User: The surface to cover is a mostly greasy patch of strands and loops on the molybdopterin synthase sulfur carrier subunit, a small protein that carries sulfur on its C-terminal Gly-Gly tail for molybdenum cofactor synthesis. Here are the sequences.
Target: MIQIKFFASLRESIGTSSLNLEYAGESTVADVAKELFERGEEWRLLEERDVLCAVNQTLCGKDAIVNDGDEIAFFPPVTGG
Starting antibody Fv, heavy then light chain: VH: EVQLVESGGGLVQPGGSLRLSCAASGFTEDDYQMHWVRQAPGKGLEWVGWILLEFGITDYADSVKGRFTISADTSKNTAYLQMNSLRAEDTAVYYCARFEEDDSYWGQGTLVTVSS VL: DIQMTQSPSSLSASVGDRVTITCRASQDIYHKLAWYQQKPGKAPKLLIYSASDSSSGVPSRFSGSGSGTDFTLTISSLQPEDFATYYCQQLYVSTVTFGQGTKVEIK

Predicted starting complex, target first:
């Protein structure tokens, strides 16, 4: 399982602060976000260029590798939507 | 009413240490970044770093990396700036700030003077 | 880090003048730029976010434009209370940077 958390305006727009996703093997943060797009239009906010992410509390790019048991955080830019 | 209040500024010798606090109150959500921004006398604004309070993720300006550490106590809605190996060029008013989509909140600032 | 360069560093203008301040980013920041006003002894105040959107309560004489690397703050008719220093701020990457500031003085 991968735990995913959403902060600030992303949490508000998506409507949840966290969820768990089954690990599907060799994935990046971008691949994990893409898995969520079928849940609804609001989930496509995760592909916006200025959305920040972290894996296991370390800032990273969306090309970072995700392993089983990892925790991913998504949060918006500092100001401006 | 929302408020940010800095404290802990003062006079310190070069090479010394100082810890600043930023207490937040009146915000309905605490899952935004808390920033430190400084301004040397007569100079412009310089971003220092931020912390995502609830999660503890940080980032820093190159000028302070390795010397400054931002931490938080989420039970008190307070961020801290630990400043080590202080230099004269660290002399500034230090603001804490919260940036939301269409607004910004700033404290009053606390003065740090690094001098012999 | 993204360098933000403001021009001019200072200017003098009369009440009623149109004032234009520019900000250039060292790389594409799309629309992720804010403008701040700071008066002596005060914390900065947000004027413009997302390059062109006005913050609540900001007078309509303040406007922002631009995208990519070149941005402009315009004061259409300078008022006595607009005597201040203005800063641009990029918010595209995790490391925030400000321009060096533009001091607006009244003649």
């Amino acid at each position: 399982m991968i735990q995913i958390k959403f902060f600030a305006s992303l949490r508000e727009s998506i409507g949840t602060s966290s969820l768990n996703l089954e690990y599907a093997g060799e994935s990046t943060v971008a691949d994990v976000a893409k898995e969520l797009f079928e849940r609804g239009e609001e989930w496509r906010l995760l592909e916006e260029r200025d959305v920040l992410c972290a894996v296991n509390q370390t800032l990273c790019g969306k090309d970072a590798i995700v392993n089983d048991g990892d925790e991913i955080a998504f949060f918006p830019p500092v100001t401006g939507g | 009413e929302v408020q940010l209040v800095e404290s802990g500024g003062g006079l310190v010798q070069p090479g010394g240490s100082l810890r600043l606090s930023c207490a937040a109150s009146g915000f309905t959500e605490d899952d935004y970044q808390m920033h430190w921004v400084r301004q040397a006398p007569g100079k412009g604004l310089e971003w220092v770093g931020w912390i995502l309070l609830e999660f503890g993720i940080t980032d820093y300006a190159d000028s302070v990396k390795g010397r400054f550490t931002i931490s938080a106590d989420t039970s008190k809605n307070t961020a801290y700036l630990q400043m080590n190996s202080l230099r004269a060029e660290d002399t500034a008013v230090y603001y804490c700030a919260r940036f939301e989509e269409d607004d910004s909140y700033w404290g009053q600032g606390t003065l740090v003077t690094v001098s012999s | 880090d993204i360098q933000m360069t403001q021009s001019p560093s200072s200017l003098s203008a009369s009440v009623g003048d149109r004032v234009t301040i520019t900000c250039r980013a060292s790389q594409d920041i799309y629309h992720k730029l804010a403008w701040y006003q700071q008066k002596p002894g005060k914390a900065p105040k947000l004027l413009i976010y997302s390059a062109s959107d006005s913050s609540s309560g900001v007078p309509s004489r303040f406007s922002g434009s631009g995208s990519g690397t070149d941005f402009t703050l315009t004061i259409s008719s300078l008022q006595p209370e607009d005597f201040a220093t203005y800063y641009c701020q990029q918010l595209y990457v995790s490391t925030v940077t400000f321009g060096q500031g533009t001091k607006v003085e009244i003649k």
What does the binder face there, and how far can the answers be trusted?

Model: All of this, structures and outcomes alike, is computed; none of it is measured in an assay. Residues are numbered sequentially along each chain. I mark the antibody's with H: or L:, and those without a prefix belong to the target.

The patch centers on F7, L52, L59 and F75, with P76, P77, V78 and the G80-G81 tail alongside. Charge sits around it: R11 and E12 on a helix, R49 and D50 in a loop, E71 on a strand. In the starting model the heavy chain covers most of the greasy part. H:L52 lies on F7 and F75, H:F55 spreads over F7 and its neighbors, and H:I57 reaches L59. H:E29 and H:D31 pair with R11. The light chain works the edge, with L:Y30 on R49 and L:K32 paired with D50.

User: Start with the light chain's third loop, CDR-L3. What does L:S94→N do?

Model: Predicted binding is about the same, so the working design keeps serine. L:S94 touches L52, and asparagine touches it too, while nearby L:V93 also comes to rest on L52. The larger polar side chain probably adds little against a greasy leucine.

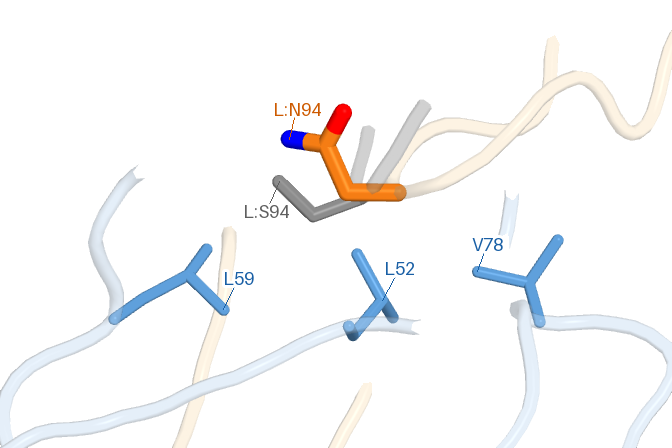
Close-up of L:S94→N, with the old side chain in gray, the new one in orange and target residues L52, L59 and V78 in blue. Dashes in these pictures mark polar contacts in a single prediction; a bond that most other predictions lack is treated as absent in the text.

User: The next step is in CDR-L2: L:S50→N. Does it matter?

Model: Hardly: predicted binding is level with the working design, and S50 stays. Neither serine nor asparagine holds a steady contact with the target. L:Y92 gains a contact with R49 in the new model, but that brings no predicted benefit.

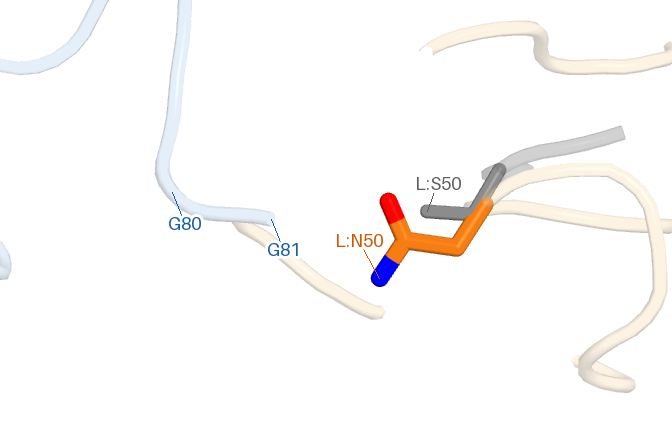
Close-up of L:S50→N, with target residues G80 and G81 drawn.

User: Now the heavy chain's second loop, CDR-H2. What about H:T58→P?

Model: Predicted binding is far weaker, and threonine stays. H:T58 itself only grazes L59, so lost contact is a poor explanation. Proline stiffens the backbone, and that may disturb a loop whose neighbors do much of the binding. The model gives no reliable placement for the new residue, so this remains a guess.

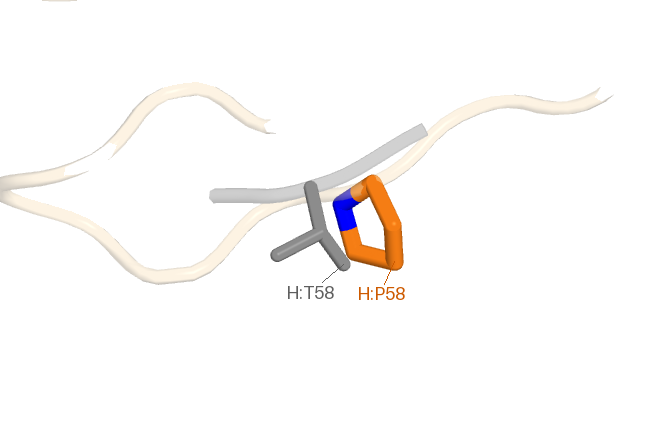
Close-up of H:T58→P, where no target residue is close enough to be drawn.

User: Two changes together next: H:L52→F in CDR-H2 and L:K32→Y in CDR-L1. How do they fare?

Model: As a pair, they make predicted binding far weaker, so neither is carried forward. Before the step, H:L52 sits on F7 and F75, and L:K32 forms a salt bridge with D50. Tyrosine cannot replace lysine's positive charge, which may hurt. Still, neither new side chain is placed reliably, and the pair does not show which change is responsible.

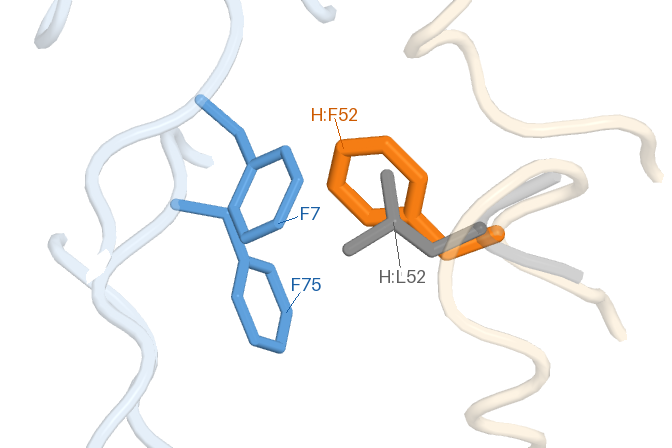
Close-up of H:L52→F, with target residues F7 and F75 drawn.

User: Another pair: H:L52→V, and H:E101→L in CDR-H3. Stronger or weaker?

Model: Weaker by a wide margin, according to the predictions, and both original residues remain. Valine is smaller than leucine and may fill the space by F7 and F75 less well. H:E101 rests on G80 in the starting model, and what leucine does there is unclear. With no dependable pose for either replacement, the blame can't be divided.

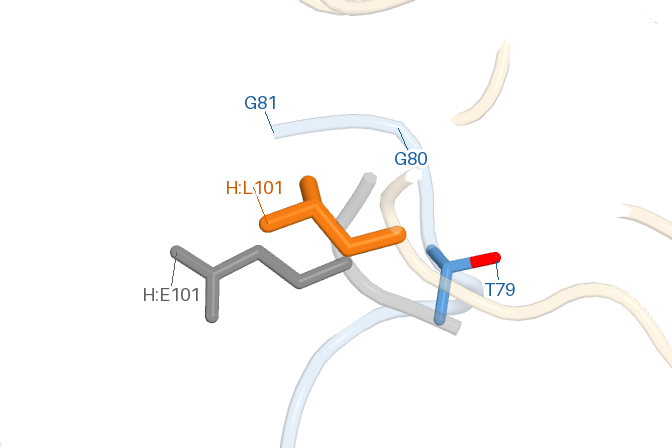
Close-up of H:E101→L, with target residues T79, G80 and G81 drawn.

User: What if the side chain at the end of CDR-H2 is removed, with H:D59→G?

Model: Predicted binding is weaker, so the working design keeps aspartate. H:D59 lies against L59, and glycine has no side chain to do the same. That lost contact is a likely reason, although the variant's own pose is uncertain.

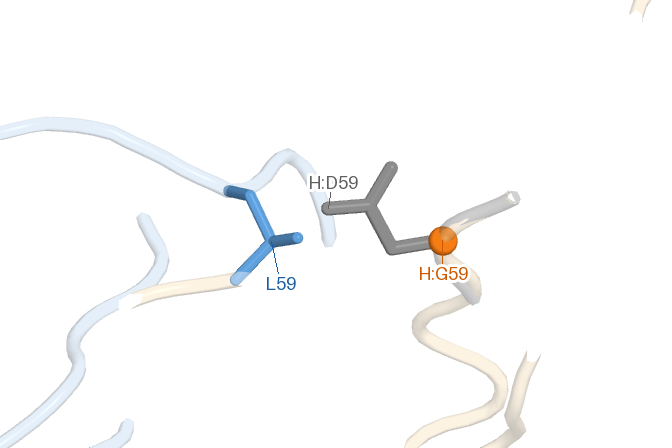
Close-up of H:D59→G, the variant laid onto the earlier design's pose, with target residue L59 drawn.

User: Over to CDR-H1. H:Q33 becomes tyrosine, H:Q33→Y. What happens?

Model: Predicted binding is far stronger, and H:Y33 joins the working design. Glutamine only brushes F75, P76 and V78. Tyrosine covers P76, P77 and V78, and its side chain hydrogen-bonds to the backbone of P76. An aromatic ring with a polar hydroxyl plausibly suits this greasy loop, where backbone groups are also within reach.

The gain comes despite losses: in this model H:E29 and H:D31 both give up their salt bridges with R11. Meanwhile H:W50 picks up V78, and H:F55 picks up F75.

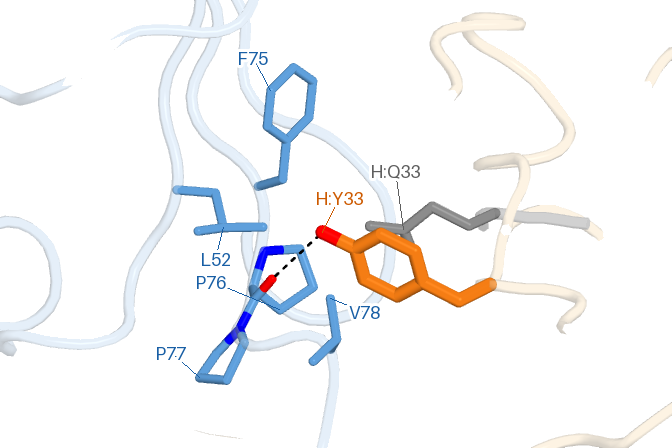
Close-up of H:Q33→Y, with target residues L52, F75, P76, P77 and V78 drawn.

User: With H:Y33 in place, try H:L52→F again, this time without any light-chain change. Does it help or hurt?

Model: It helps: predicted binding is stronger, and H:F52 is carried forward. Leucine touches F7 and F75; phenylalanine keeps both and adds P76. The larger aromatic side chain probably covers more of this greasy surface. H:D31 also regains its salt bridge with R11, while L:Y92 loses D50 and L:V96 loses V78.

So phenylalanine at 52 is not harmful in itself. The earlier failure came with L:K32→Y and without H:Y33, and the predictions don't say which of those mattered.

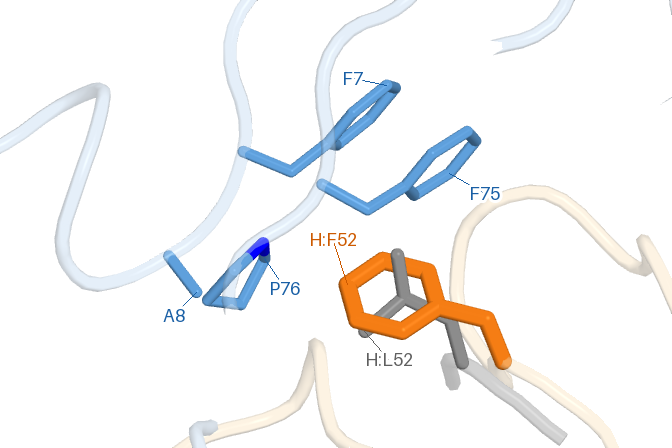
Close-up of H:L52→F, with target residues F7, A8, F75 and P76 drawn.

User: Farther along CDR-H2, what does trimming isoleucine do, with H:I57→V?

Model: There is no real shift in predicted binding, and isoleucine stays. H:I57 covers L59 and F75; valine holds both and also touches Q57. The two are similar greasy side chains, which fits the flat result. One hydrogen bond, from H:H35 to the backbone of V78, disappears from the model without a visible penalty.

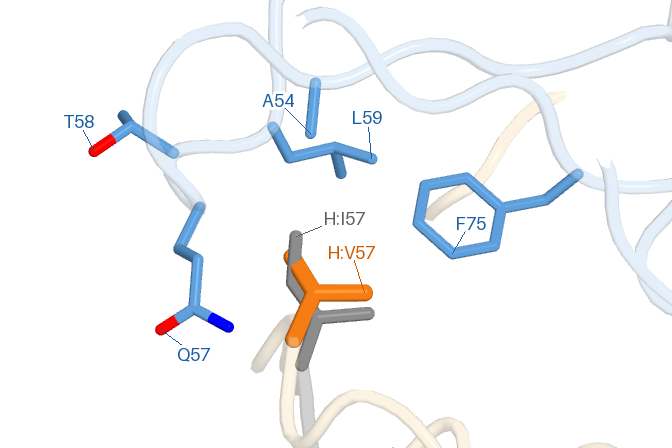
Close-up of H:I57→V, with target residues A54, Q57, T58, L59 and F75 drawn.

User: The same loop again, with two changes at once: H:F55→Y and H:I57→L. What is the result?

Model: Together they make predicted binding stronger, and both enter the working design. H:F55 lies over F7, Q57, A73 and F75. Tyrosine keeps all four and adds E71, including a hydrogen bond to it that phenylalanine has no hydroxyl to make. H:L57 keeps L59 and F75 and adds A54 and T58. Either change, or both, could be behind the gain, since they arrive together.

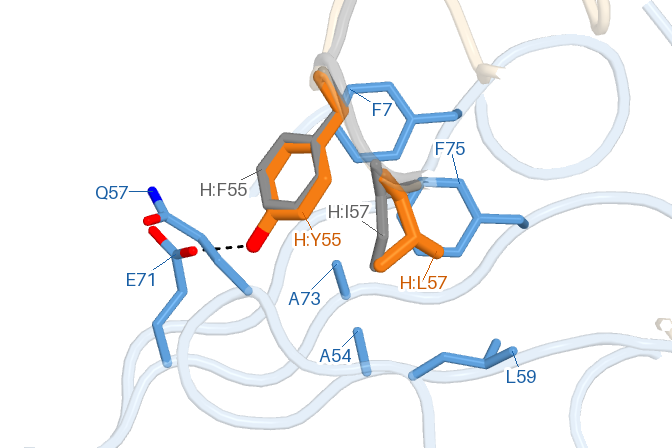
Close-up of H:F55→Y and H:I57→L, with target residues F7, A54, Q57, L59, E71, A73 and F75 drawn.

User: Back to CDR-H1, where the acid grows by one carbon: H:D31→E. Any effect?

Model: Predicted binding is about the same, so aspartate remains. Both acids form a salt bridge with R11, and both side chains hydrogen-bond to the backbone of A8. Glutamate also touches F7. The negative charge seems to be what counts here, and either length supplies it.

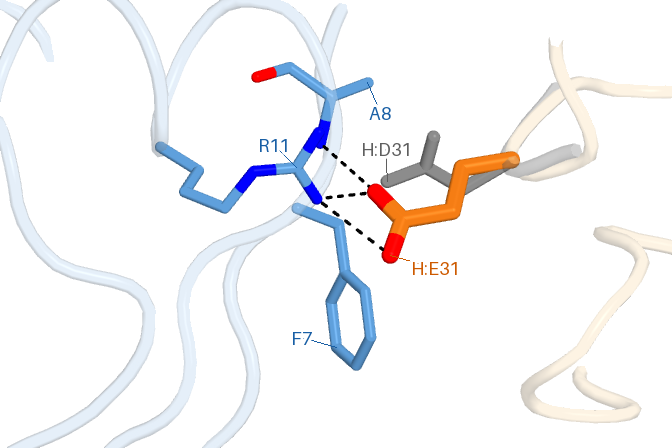
Close-up of H:D31→E, with target residues F7, A8 and R11 drawn.

User: What about H:D103→T in CDR-H3?

Model: Predicted binding is essentially unchanged, and the working design keeps D103. Neither residue has a steady contact with the target. Swapping a charged side chain for a neutral one probably matters little when it doesn't touch the surface.

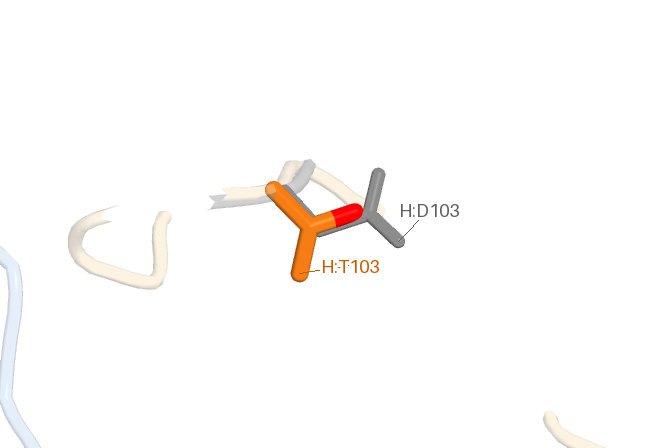
Close-up of H:D103→T, where no target residue is close enough to be drawn.

User: Position 52 once more, now holding phenylalanine. How does H:F52→I do?

Model: Predicted binding is much weaker, and phenylalanine stays. H:F52 touches F7, F75 and P76, while isoleucine reaches only F75. This is a single change, so the drop can be assigned to it. The likely reason is that the smaller, non-aromatic side chain leaves F7 and P76 uncovered.

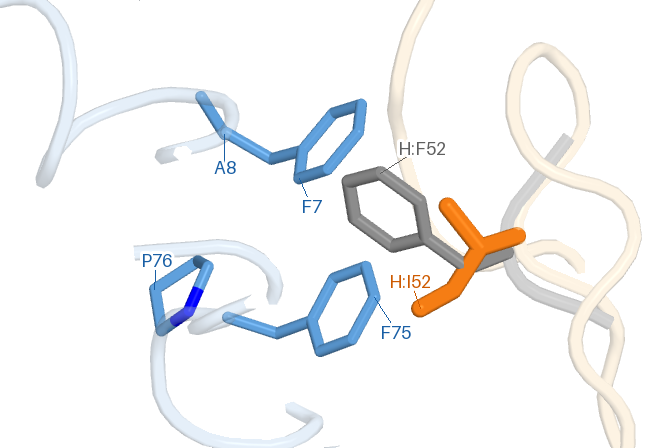
Close-up of H:F52→I, with target residues F7, A8, F75 and P76 drawn.

User: Now a pair that removes two tyrosine hydroxyls: H:Y33→F and H:Y55→I. What follows?

Model: Predicted binding is far weaker with both in place, and the two tyrosines are kept. H:F33 still meets L52 and V78, but it loses P76, P77 and the hydrogen bond to P76's backbone. H:I55 keeps F7 and F75 and loses Q57, A73 and E71, with its hydrogen bond. Losing both polar links probably contributes, though the pair hides how much each position costs. Nearby, H:F52 comes off P76, and H:L57 comes off A54 and T58.

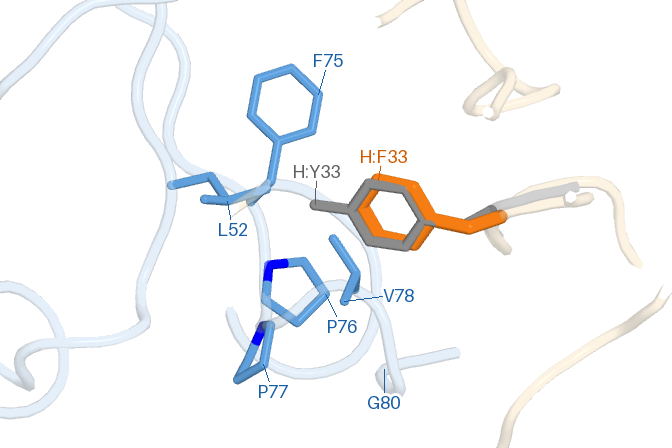
Close-up of H:Y33→F, with target residues L52, F75, P76, P77, V78 and G80 drawn.

User: H:D31→E returns, this time with L:L91→Y in CDR-L3. Does the combination change anything?

Model: Not noticeably: predicted binding is about the same, and neither change is adopted. H:E31 repeats its earlier behavior, holding R11 and A8 and touching F7. L:L91 rests on V78 and T79, whereas tyrosine keeps only T79. Small contacts appear elsewhere, such as L:K32 on D50, and may offset that loss.

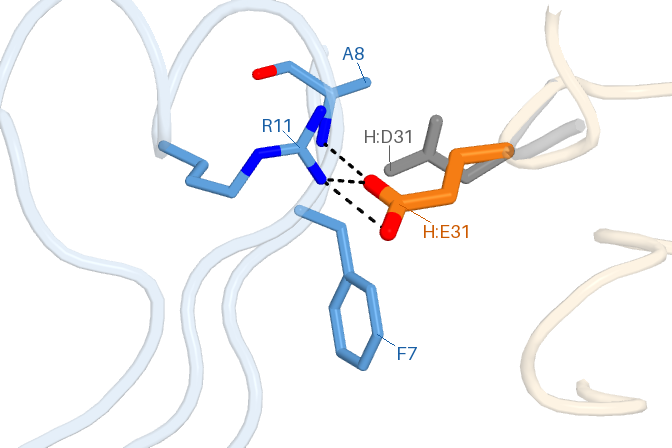
Close-up of H:D31→E, with target residues F7, A8 and R11 drawn.

User: Another pair: H:F52→M in CDR-H2 and L:V93→S in CDR-L3. How does it score against the working design?

Model: Much weaker in predicted binding, so both original residues stay. H:M52 still reaches F7 and F75 but loses P76, and H:L57 lets go of T58. Methionine is greasy but not aromatic, which may make it a poorer partner for this surface. L:V93 only grazes V78, as does serine, so its contacts reveal little. Its share in the drop can't be ruled out.

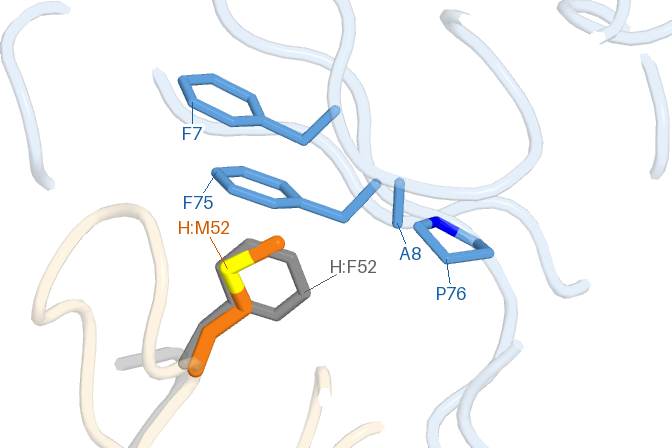
Close-up of H:F52→M, with target residues F7, A8, F75 and P76 drawn.

User: On the light chain, what happens with L:Y92→D, facing R49?

Model: Predicted binding holds steady, and tyrosine remains. L:Y92 lies against R49; aspartate forms a salt bridge with it instead. One favorable contact seems to stand in for another, with opposite charge replacing aromatic packing. L:L91 also loses V78 in the new model.

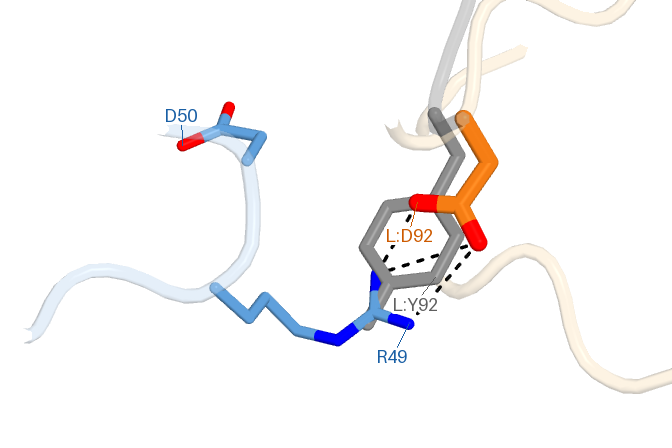
Close-up of L:Y92→D, with target residues R49 and D50 drawn.

User: And H:Y33→H paired with L:Y30→D?

Model: Predicted binding is weaker, and both tyrosines stay. H:H33 keeps P76 and V78 but loses L52, P77 and the hydrogen bond to P76's backbone. L:Y30 touches and hydrogen-bonds to R49, while aspartate finds no steady contact, despite having the opposite charge. Both positions lose contacts, so the cost can't be pinned on one.

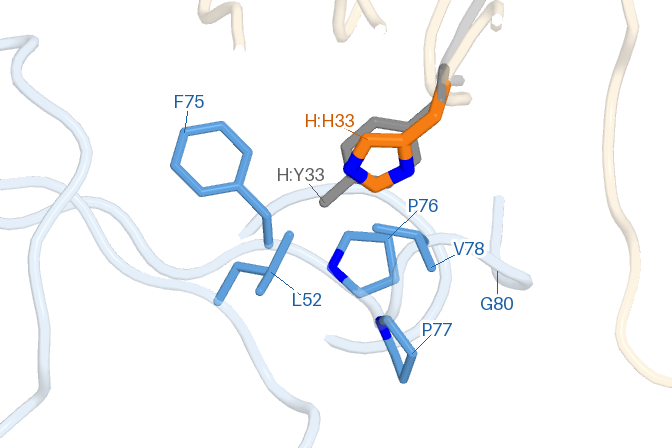
Close-up of H:Y33→H, with target residues L52, F75, P76, P77, V78 and G80 drawn.

User: Which design stands at the end, then?

Model: The one carrying H:Y33, H:F52, H:Y55 and H:L57, with the light chain unchanged. Its predicted binding is far stronger than the starting design's, and its modelled interface is confident.
Final design, heavy then light chain: VH: EVQLVESGGGLVQPGGSLRLSCAASGFTEDDYYMHWVRQAPGKGLEWVGWIFLEYGLTDYADSVKGRFTISADTSKNTAYLQMNSLRAEDTAVYYCARFEEDDSYWGQGTLVTVSS VL: DIQMTQSPSSLSASVGDRVTITCRASQDIYHKLAWYQQKPGKAPKLLIYSASDSSSGVPSRFSGSGSGTDFTLTISSLQPEDFATYYCQQLYVSTVTFGQGTKVEIK

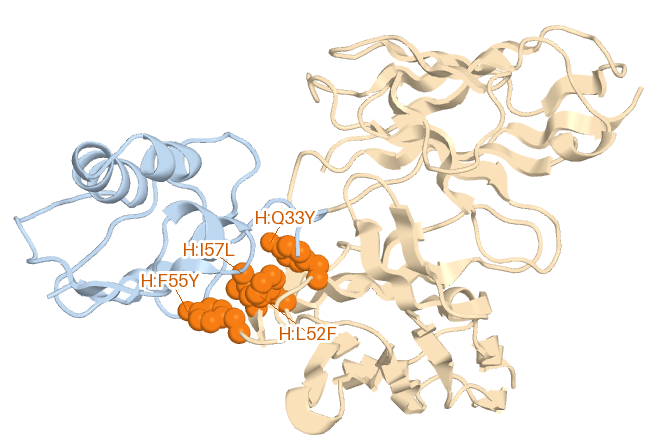
The whole final complex, with the target in pale blue, the binder in pale orange and the side chains that differ from the start as orange spheres.

User: What does this target want from a binder?

Model: The predictions favor a heavy chain that covers the greasy center with large side chains and adds polar groups where the surface offers partners.

At H:33 they favor tyrosine, which covers P76, P77 and V78 and bonds to the loop's backbone. Glutamine is clearly poorer. Phenylalanine and histidine also look worse, but each was tried alongside another change.

At H:52 they favor phenylalanine, lying across F7, F75 and P76. Isoleucine there is costly by itself. Valine and methionine appear only in losing pairs, so the case against them is less certain.

H:55 and H:57 favor tyrosine and leucine as a pair: one reaches E71, the other covers L59 and its neighbors. Their separate shares are unknown, and before that pair, valine did as well as isoleucine at 57.

At H:31 an acid suits R11, and aspartate and glutamate look equivalent. H:D59 is worth keeping over glycine, and proline at H:58 is best avoided.

The light chain supports the edge. Next to R49, L:92 accepts either tyrosine or aspartate. L:Y30 and L:K32 make sensible contacts with R49 and D50, but they were changed only in losing pairs, so their importance is unproven. L:50, L:94 and H:103 tolerate the changes tried, with little to gain.

Above all, the predictions advise against giving up coverage of F7, F75 and P76, or the polar links beside them. Whether the final design truly binds remains unknown until someone measures it.